Reshaping a minibinder against a streptococcal YbaK/EbsC protein

The target is a YbaK/EbsC family protein from Streptococcus.

Target sequence: MKVVLENLNCTDKVAIMEIDDSFTNGRQIVDTYQFPEELGINTLFFKGKKGKQVDYLAILAPFKKKVVTKTIKKNLGYRDLEFLDKNEAEQITHQEFGAFSPFGLPSDWKILTSEDITNMPELIIGSGERRLTLKIEGKLLLELSNISVVPQNMDYIS

Starting minibinder: MRKLTPKEETQYRGLLVIIRYNKRQAEEAGENIDVDKMVKELKKLSDFTEEEIREIILEVLKEP

Predicted structure:
């Protein structure tokens, strides 16, 4: 395991790691490459409805946590909030199921994260392609123009 | 600038975020960007050629 050999200079703030493209979830990646599971962040796609309006959302959550859809619905005013169908997600985002990523999403999507995630010195997240995974500083996520940091008193993950 | 496929548009939007972050971090540290190194790393994430990636990086570096 080459934990210490990564280049950490200021010109290379993203580590791009090639992985077996047959993997469809972060657990397979963690188990095979022995990354610390606590660094793993899932990108989960949702469709939210309020009135006639349909919103698309990407919600970031640690591997061991689940999104609490009731909390999101209540705070954002959605009548319905459900996982986006994986085939629809792939068609809209041009990303592969199992590697969904907040990067490259359409500008009218909402991206939700927590302060705890953006404060992580490093995290592992999907690239949009199953053959690649990303190791980034959590604060890089703040460069996403459509990201929102959910207030600490909104317990959207458990 | 050529017409991008939808997949390339997704890649392009992602590349911009990464490049801008690296630019801001280098500015805060008072350091220069190693463009050649960045081209090679970002080639992994896209269907763009190295020349195209270099052009994207240089355009971002010109931003105020």
């Amino acid at each position: 395991m080459k934990v210490v050999l990564e280049n950490l200079n200021c010109t290379d703030k993203v580590a791009i790691m090639e992985i077996d493209d047959s993997f469809t979830n972060g657990r397979q990646i963690v188990d095979t490459y022995q990354f610390p599971e606590e660094l793993g962040i899932n990108t989960l796609f949702f469709k939210g409805k309020k009135g006639k309006q349909v919103d698309y959302l990407a919600i970031l959550a640690p591997f061991k946590k689940k999104v609490v859809t009731k909390t999101i619905k209540k705070n954002l005013g959605y009548r319905d909030l459900e996982f986006l169908d994986k085939n629809e997600a792939e068609q809209i985002t041009h990303q592969e199921f199992g590697a969904f990523s907040p990067f490259g999403l359409p500008s009218d999507w909402k991206i939700l994260t927590s302060e705890d995630i953006t404060n992580m010195p490093e995290l592992i997240i999907g690239s949009g392609e199953r053959r690649l995974t990303l190791k980034i500083e959590g604060k890089l996520l703040l460069e996403l123009s459509n990201i929102s940091v959910v207030p600490q008193n909104m317990d959207y993950i458990s | 600038m050529r017409k991008l496929t939808p997949k390339e548009e997704t890649q392009y939007r992602g590349l911009l975020v990464i490049i801008r972050y690296n630019k801001r971090q280098a500015e805060e540290a008072g350091e220069n960007i190693d463009v050649d190194k960045m081209v090679k790393e970002l080639k992994k994430l896209s269907d763009f050629t190295e020349e195209e990636i270099r052009e994207i990086i240089l355009e971002v570096l010109k931003e105020p």

Every structure here is computed, and every statement about binding is a prediction from a modeled interface score, not a measurement.

What happens when the binder takes Gly14Thr in its first helix and Lys44Ile in its second? Predicted affinity increases. Gly14 only grazes the target, whereas threonine rests against target Phe103 and hydrogen-bonds to the backbone of Gly104. Ile44 keeps the lysine's contact with target Ile16 and its backbone hydrogen bond to Arg131, while adding the nonpolar Val4 and Leu132. Either mutation could account for the gain, and this variant becomes the parent.

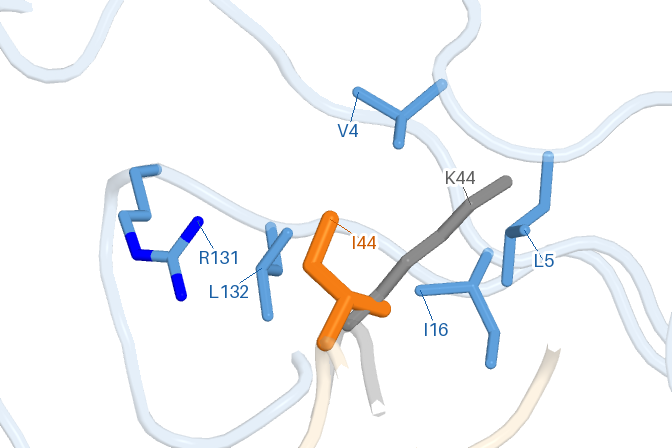
Lys44Ile near target Val4, Ile16, Arg131 and Leu132, with the old side chain gray, the new one orange and target residues blue. The close-ups each come from a single predicted structure, whose polar contacts are dashed; the text counts only contacts that most of the models share.

How does Asn22Phe, in the first helix, fare? Predicted binding is stronger. The asparagine hardly reaches target Cys10 and Thr11, but the phenylalanine ring lies against Val14, which binder Tyr21 now contacts too. Covering this nonpolar spot probably explains the gain. Phe22 is carried forward.

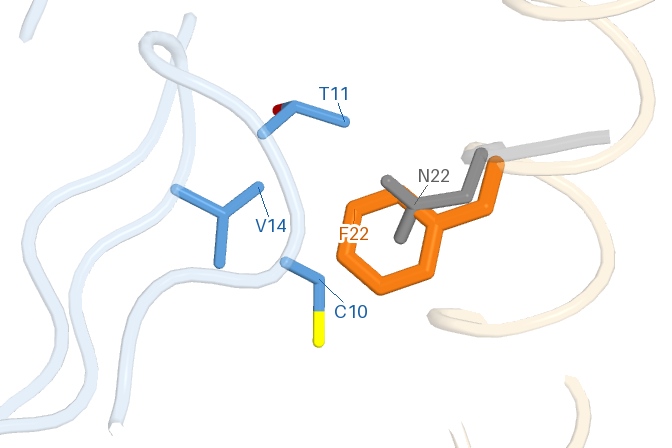
Asn22Phe with target Cys10, Thr11 and Val14.

What about Gln11Lys and Val17Lys, both in the first helix? The variant comes out far behind in the prediction, with no reliable placement on the target. In the parent, Gln11 only brushes target Glu129, while Val17 sits against Phe103, Glu143 and Leu144. A long, charged side chain in that largely greasy spot is the likelier cause, though the mutations are not separated.

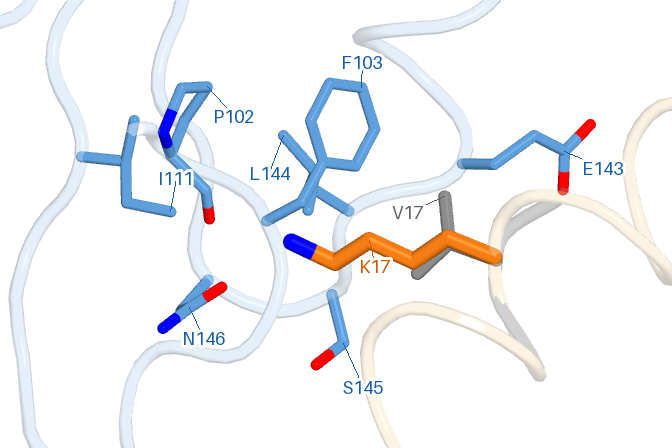
Val17Lys laid onto the parent's pose, near target Phe103, Glu143 and Leu144.

Does pairing Thr14Gly with Tyr21Asn change the picture? Predicted affinity decreases sharply, and again no dependable pose emerges. The pair removes the threonine that meets target Phe103 and Gly104, along with the tyrosine that covers Val14, Lys139 and Leu140 and hydrogen-bonds to Glu137. The starting design docks with Gly14, so suspicion falls more on losing the ring.

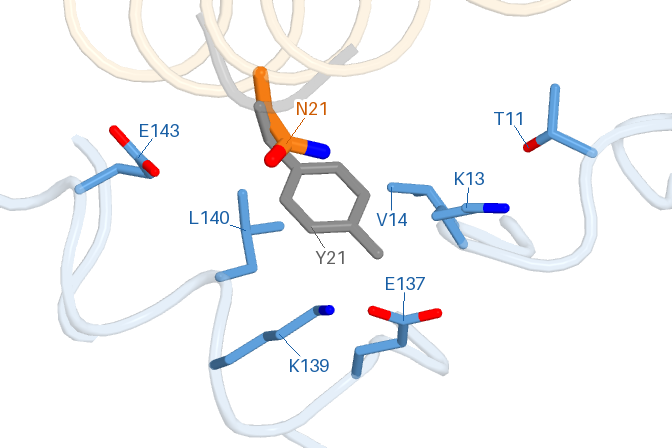
Tyr21Asn among target Val14, Glu137, Lys139 and Leu140.

Where do Val17Ala and Met38Leu leave the design? This variant is superior by the score. Ala17 keeps target Phe103 but gives up Glu143 and Leu144, while binder Arg20 now leans on Glu143 and Tyr21 on Glu137. In the second helix, Leu38 skims target Asn7, where methionine had no lasting contact. A smaller residue at 17 may let the first helix settle better, but Leu38 could also contribute. Both join the parent.

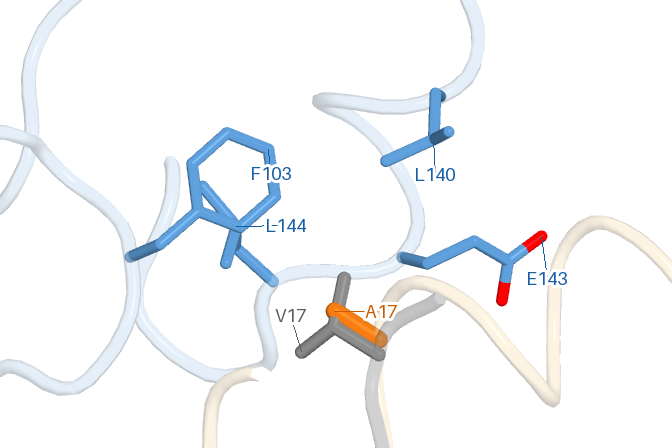
Val17Ala with target Phe103, Leu140, Glu143 and Leu144.

What do Asn32Pro and Ile44Leu do? Predicted binding is weaker. Leu44 meets the same target residues as isoleucine, Ile16, Glu18 and Leu132, and keeps the backbone bond to Arg131. Pro32, in the loop between the first two helices, loses only a faint touch on target Leu8. The contacts don't explain the decline, though proline may constrain the loop unfavorably.

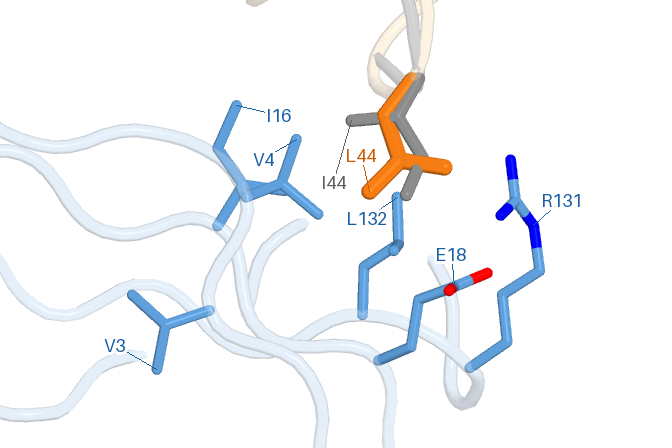
Ile44Leu beside target Ile16, Glu18, Arg131 and Leu132.

Do Glu41Ser and Lys62Ala make a difference? Predicted affinity is essentially unchanged. Glu41, in the second helix, lies against target Leu5 and hydrogen-bonds to Asn7 and the backbone of Glu6. Serine gives that up, but binder Phe22 and Leu38 gain contact with target Leu8, perhaps compensating. Position 62, in the third helix, has no persistent target contact in either form. The parent stays.

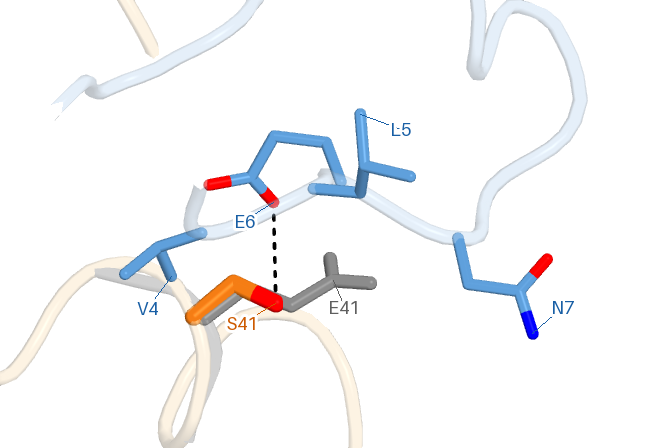
Glu41Ser near target Val4, Leu5, Glu6 and Asn7.

How does Asp34Val with Glu41Phe compare? It is inferior by the score. Valine in the loop loses the backbone hydrogen bond from Asp34 to target Asn7. Phe41 trades the glutamate's hydrogen bonds for nonpolar contact with target Leu8, Val14 and Ile16, and binder Ile44 loses its backbone bond to Arg131. The added greasy surface does not appear to repay those losses.

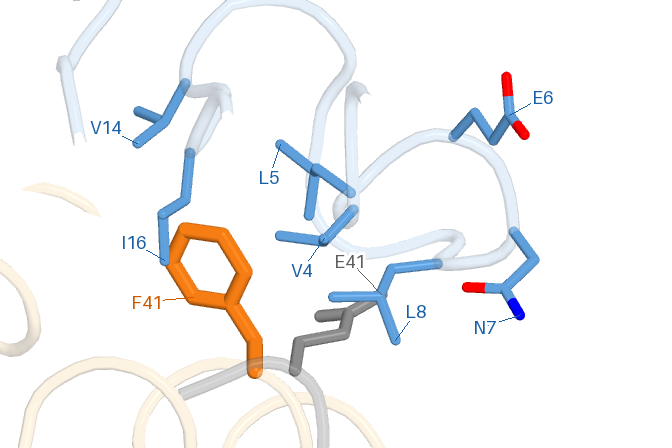
Glu41Phe with target Asn7, Leu8, Val14 and Ile16.

And Glu41Phe by itself? Predicted affinity decreases, so this mutation is costly even without Val34. The ring lies on target Val14 and Ile16, and binder Phe22 picks up Leu8. Since the serine variant also gives up the glutamate's hydrogen bonds without a net cost, the ring's bulk or shape is the more plausible problem.

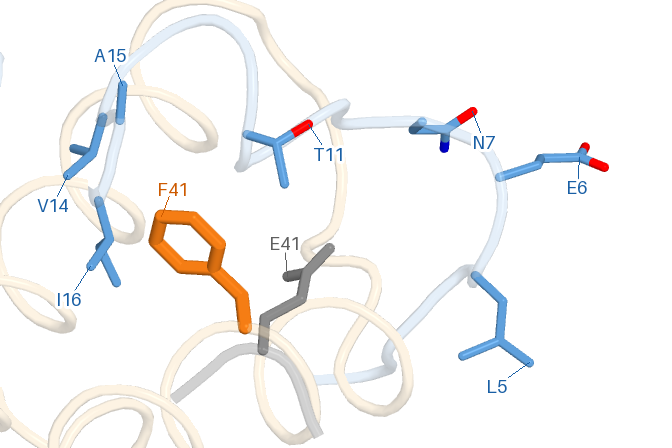
Glu41Phe on its own, near target Leu5, Asn7, Val14 and Ile16.

What follows from Tyr21Met plus Phe22Thr? Predicted binding is much weaker, and the binder shifts on the target. Met21 reaches target Phe103, Ile136, Leu140 and Glu143 but lacks the tyrosine's hydrogen bond to Glu137. Thr22 meets only Thr11, where phenylalanine spans Leu5, Asn7, Cys10 and Val14. Binder Thr14, Arg20 and Ile44 also lose contacts, suggesting that one or both rings anchor the whole pose.

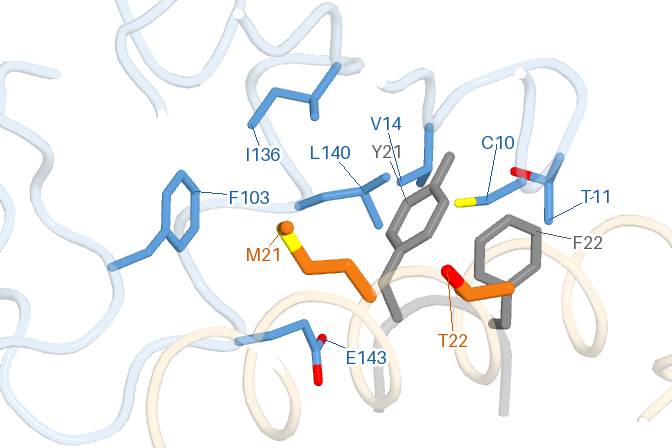
Tyr21Met and Phe22Thr with target Thr11, Val14, Phe103, Ile136, Leu140 and Glu143.

What is the effect of Glu28Met with Leu42Lys? The prediction puts this variant far behind. Met28 drops the salt bridge from the first helix to target Lys139. Lys42 brings a charge close to the nonpolar target residues Val14 and Ile16, in a region leucine touches only lightly, and binder Tyr21 moves off Val14 toward Glu143. Either the lost charge pair or the new charge could be responsible.

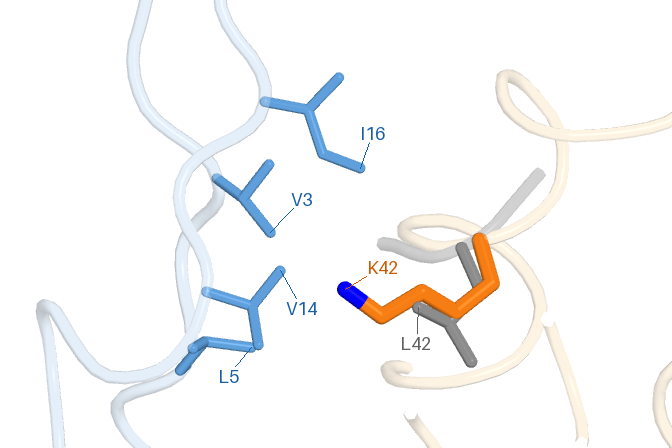
Leu42Lys near target Val3, Leu5, Val14 and Ile16.

Does Phe48Leu matter? By the score, it is about level with the parent. Neither side chain at this loop position keeps contact with the target, which fits the neutral result. The mutation is not carried forward.

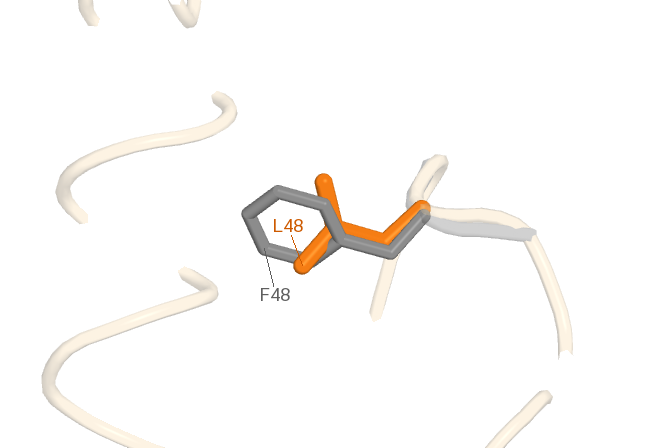
Phe48Leu, with no target residue close enough to draw.

How about Ala26Pro in the first helix? Predicted affinity decreases. Alanine rests against target Leu8, while proline makes no sustained contact, and the salt bridge from binder Glu28 to target Lys139 disappears too. Proline cannot donate the backbone hydrogen bond a helix needs, so it probably distorts this stretch.

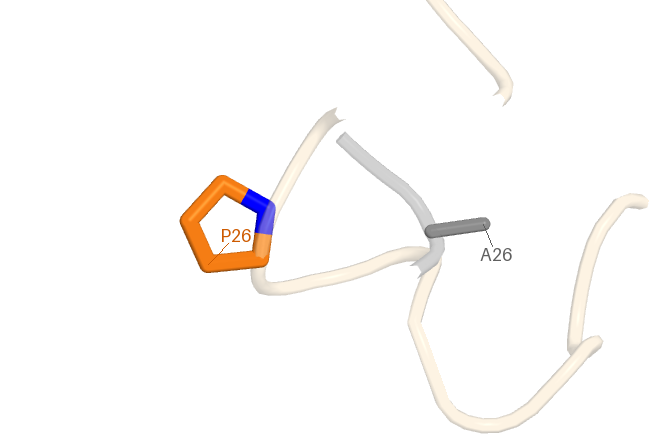
Ala26Pro, with the old binder laid onto the new pose and no target residue close enough to draw.

What comes of Ala17Met and Asp34Asn? The variant is far inferior by the score and yields no trustworthy pose. In the parent, Ala17 sits against target Phe103, and the backbone bond from Asp34 to target Asn7 is one asparagine could in principle keep. Both methionine and lysine at 17 accompany a lost pose, suggesting too little room for a long side chain, although neither is tested alone.

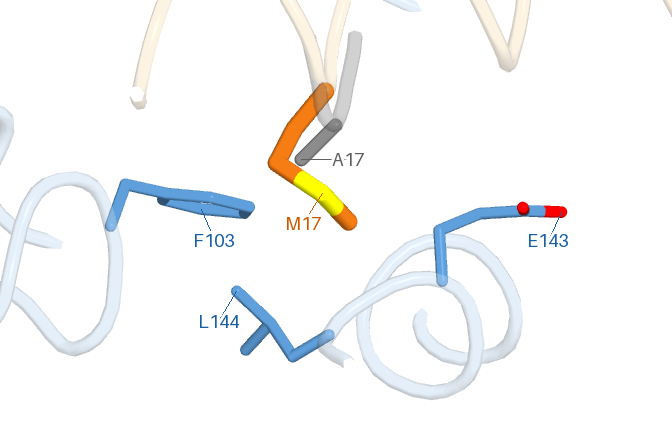
Ala17Met near target Phe103, Glu143 and Leu144.

How does the binder respond to Phe22Thr with Arg24Glu? Predicted binding is far weaker. Threonine just skims target Leu8 and Cys10, leaving the patch that phenylalanine covers. Glu24 replaces a salt bridge to target Glu143 with two negative charges side by side, and binder Glu28 loses its bridge to Lys139. Lost packing and repulsion plausibly both contribute.

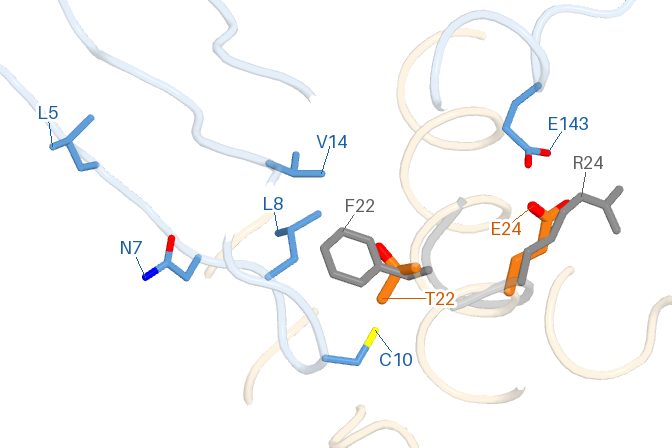
Phe22Thr and Arg24Glu with target Leu5, Leu8, Cys10, Val14 and Glu143.

What do Gln25Glu and Glu41Lys bring? Predicted affinity holds about steady. Gln25 rests on target Cys10, whereas glutamate forms salt bridges with Lys13 and Lys139 but also approaches the negative Glu137. Lys41 leaves target Leu5, Glu6 and Asn7 to lie along Thr11 and Val14, hydrogen-bonding to their backbone. Gains and losses may cancel, and the parent is kept.

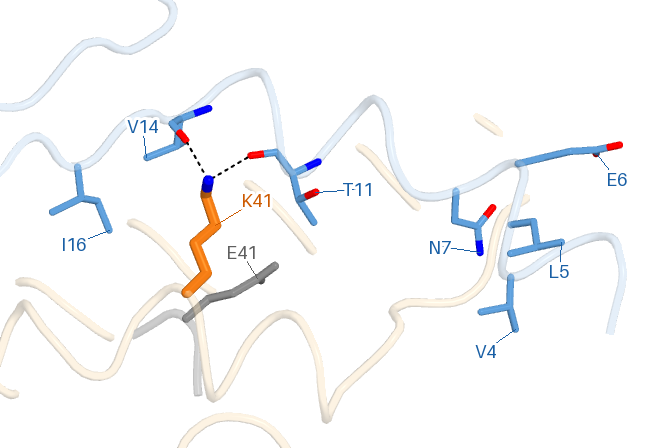
Glu41Lys among target Leu5, Glu6, Asn7, Thr11 and Val14.

The best design overall carries Gly14Thr, Val17Ala, Asn22Phe, Met38Leu and Lys44Ile. It comes out far ahead of the start in the prediction, with a confidently modeled interface.

Final minibinder: MRKLTPKEETQYRTLLAIIRYFKRQAEEAGENIDVDKLVKELKILSDFTEEEIREIILEVLKEP

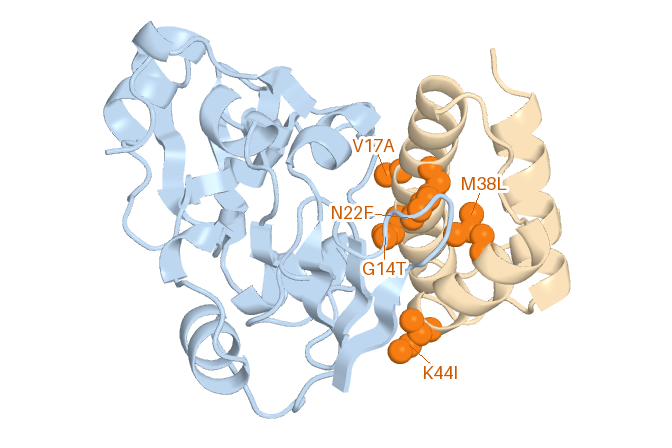
The final complex, with the target pale blue, the binder pale orange and side chains that differ from the start as orange spheres.

The predictions favor a first helix that carries most of the interface. Binder Arg13 and Thr14 supply hydrogen bonds to the target backbone around Gly104, and a small residue at 17 fits against Phe103. Aromatic rings suit the center, with binder Tyr21 covering target Val14 and Leu140 while bonding to Glu137, and binder Phe22 spanning target Leu5, Asn7, Cys10 and Val14. Complementary charges flank them, with binder Arg24 facing target Glu143 and binder Glu28 facing target Lys139.

In the second helix, the predictions favor nonpolar Ile44 and Leu45 against target Ile16, while binder position 41 appears to accept several polar side chains. They argue against phenylalanine at 41 and proline at 26. With less certainty, because the mutations come in pairs, they also disfavor long side chains at 17, replacing the rings at 21 or 22, a negative charge at 24, and losing the glutamate at 28 or adding a lysine at 42.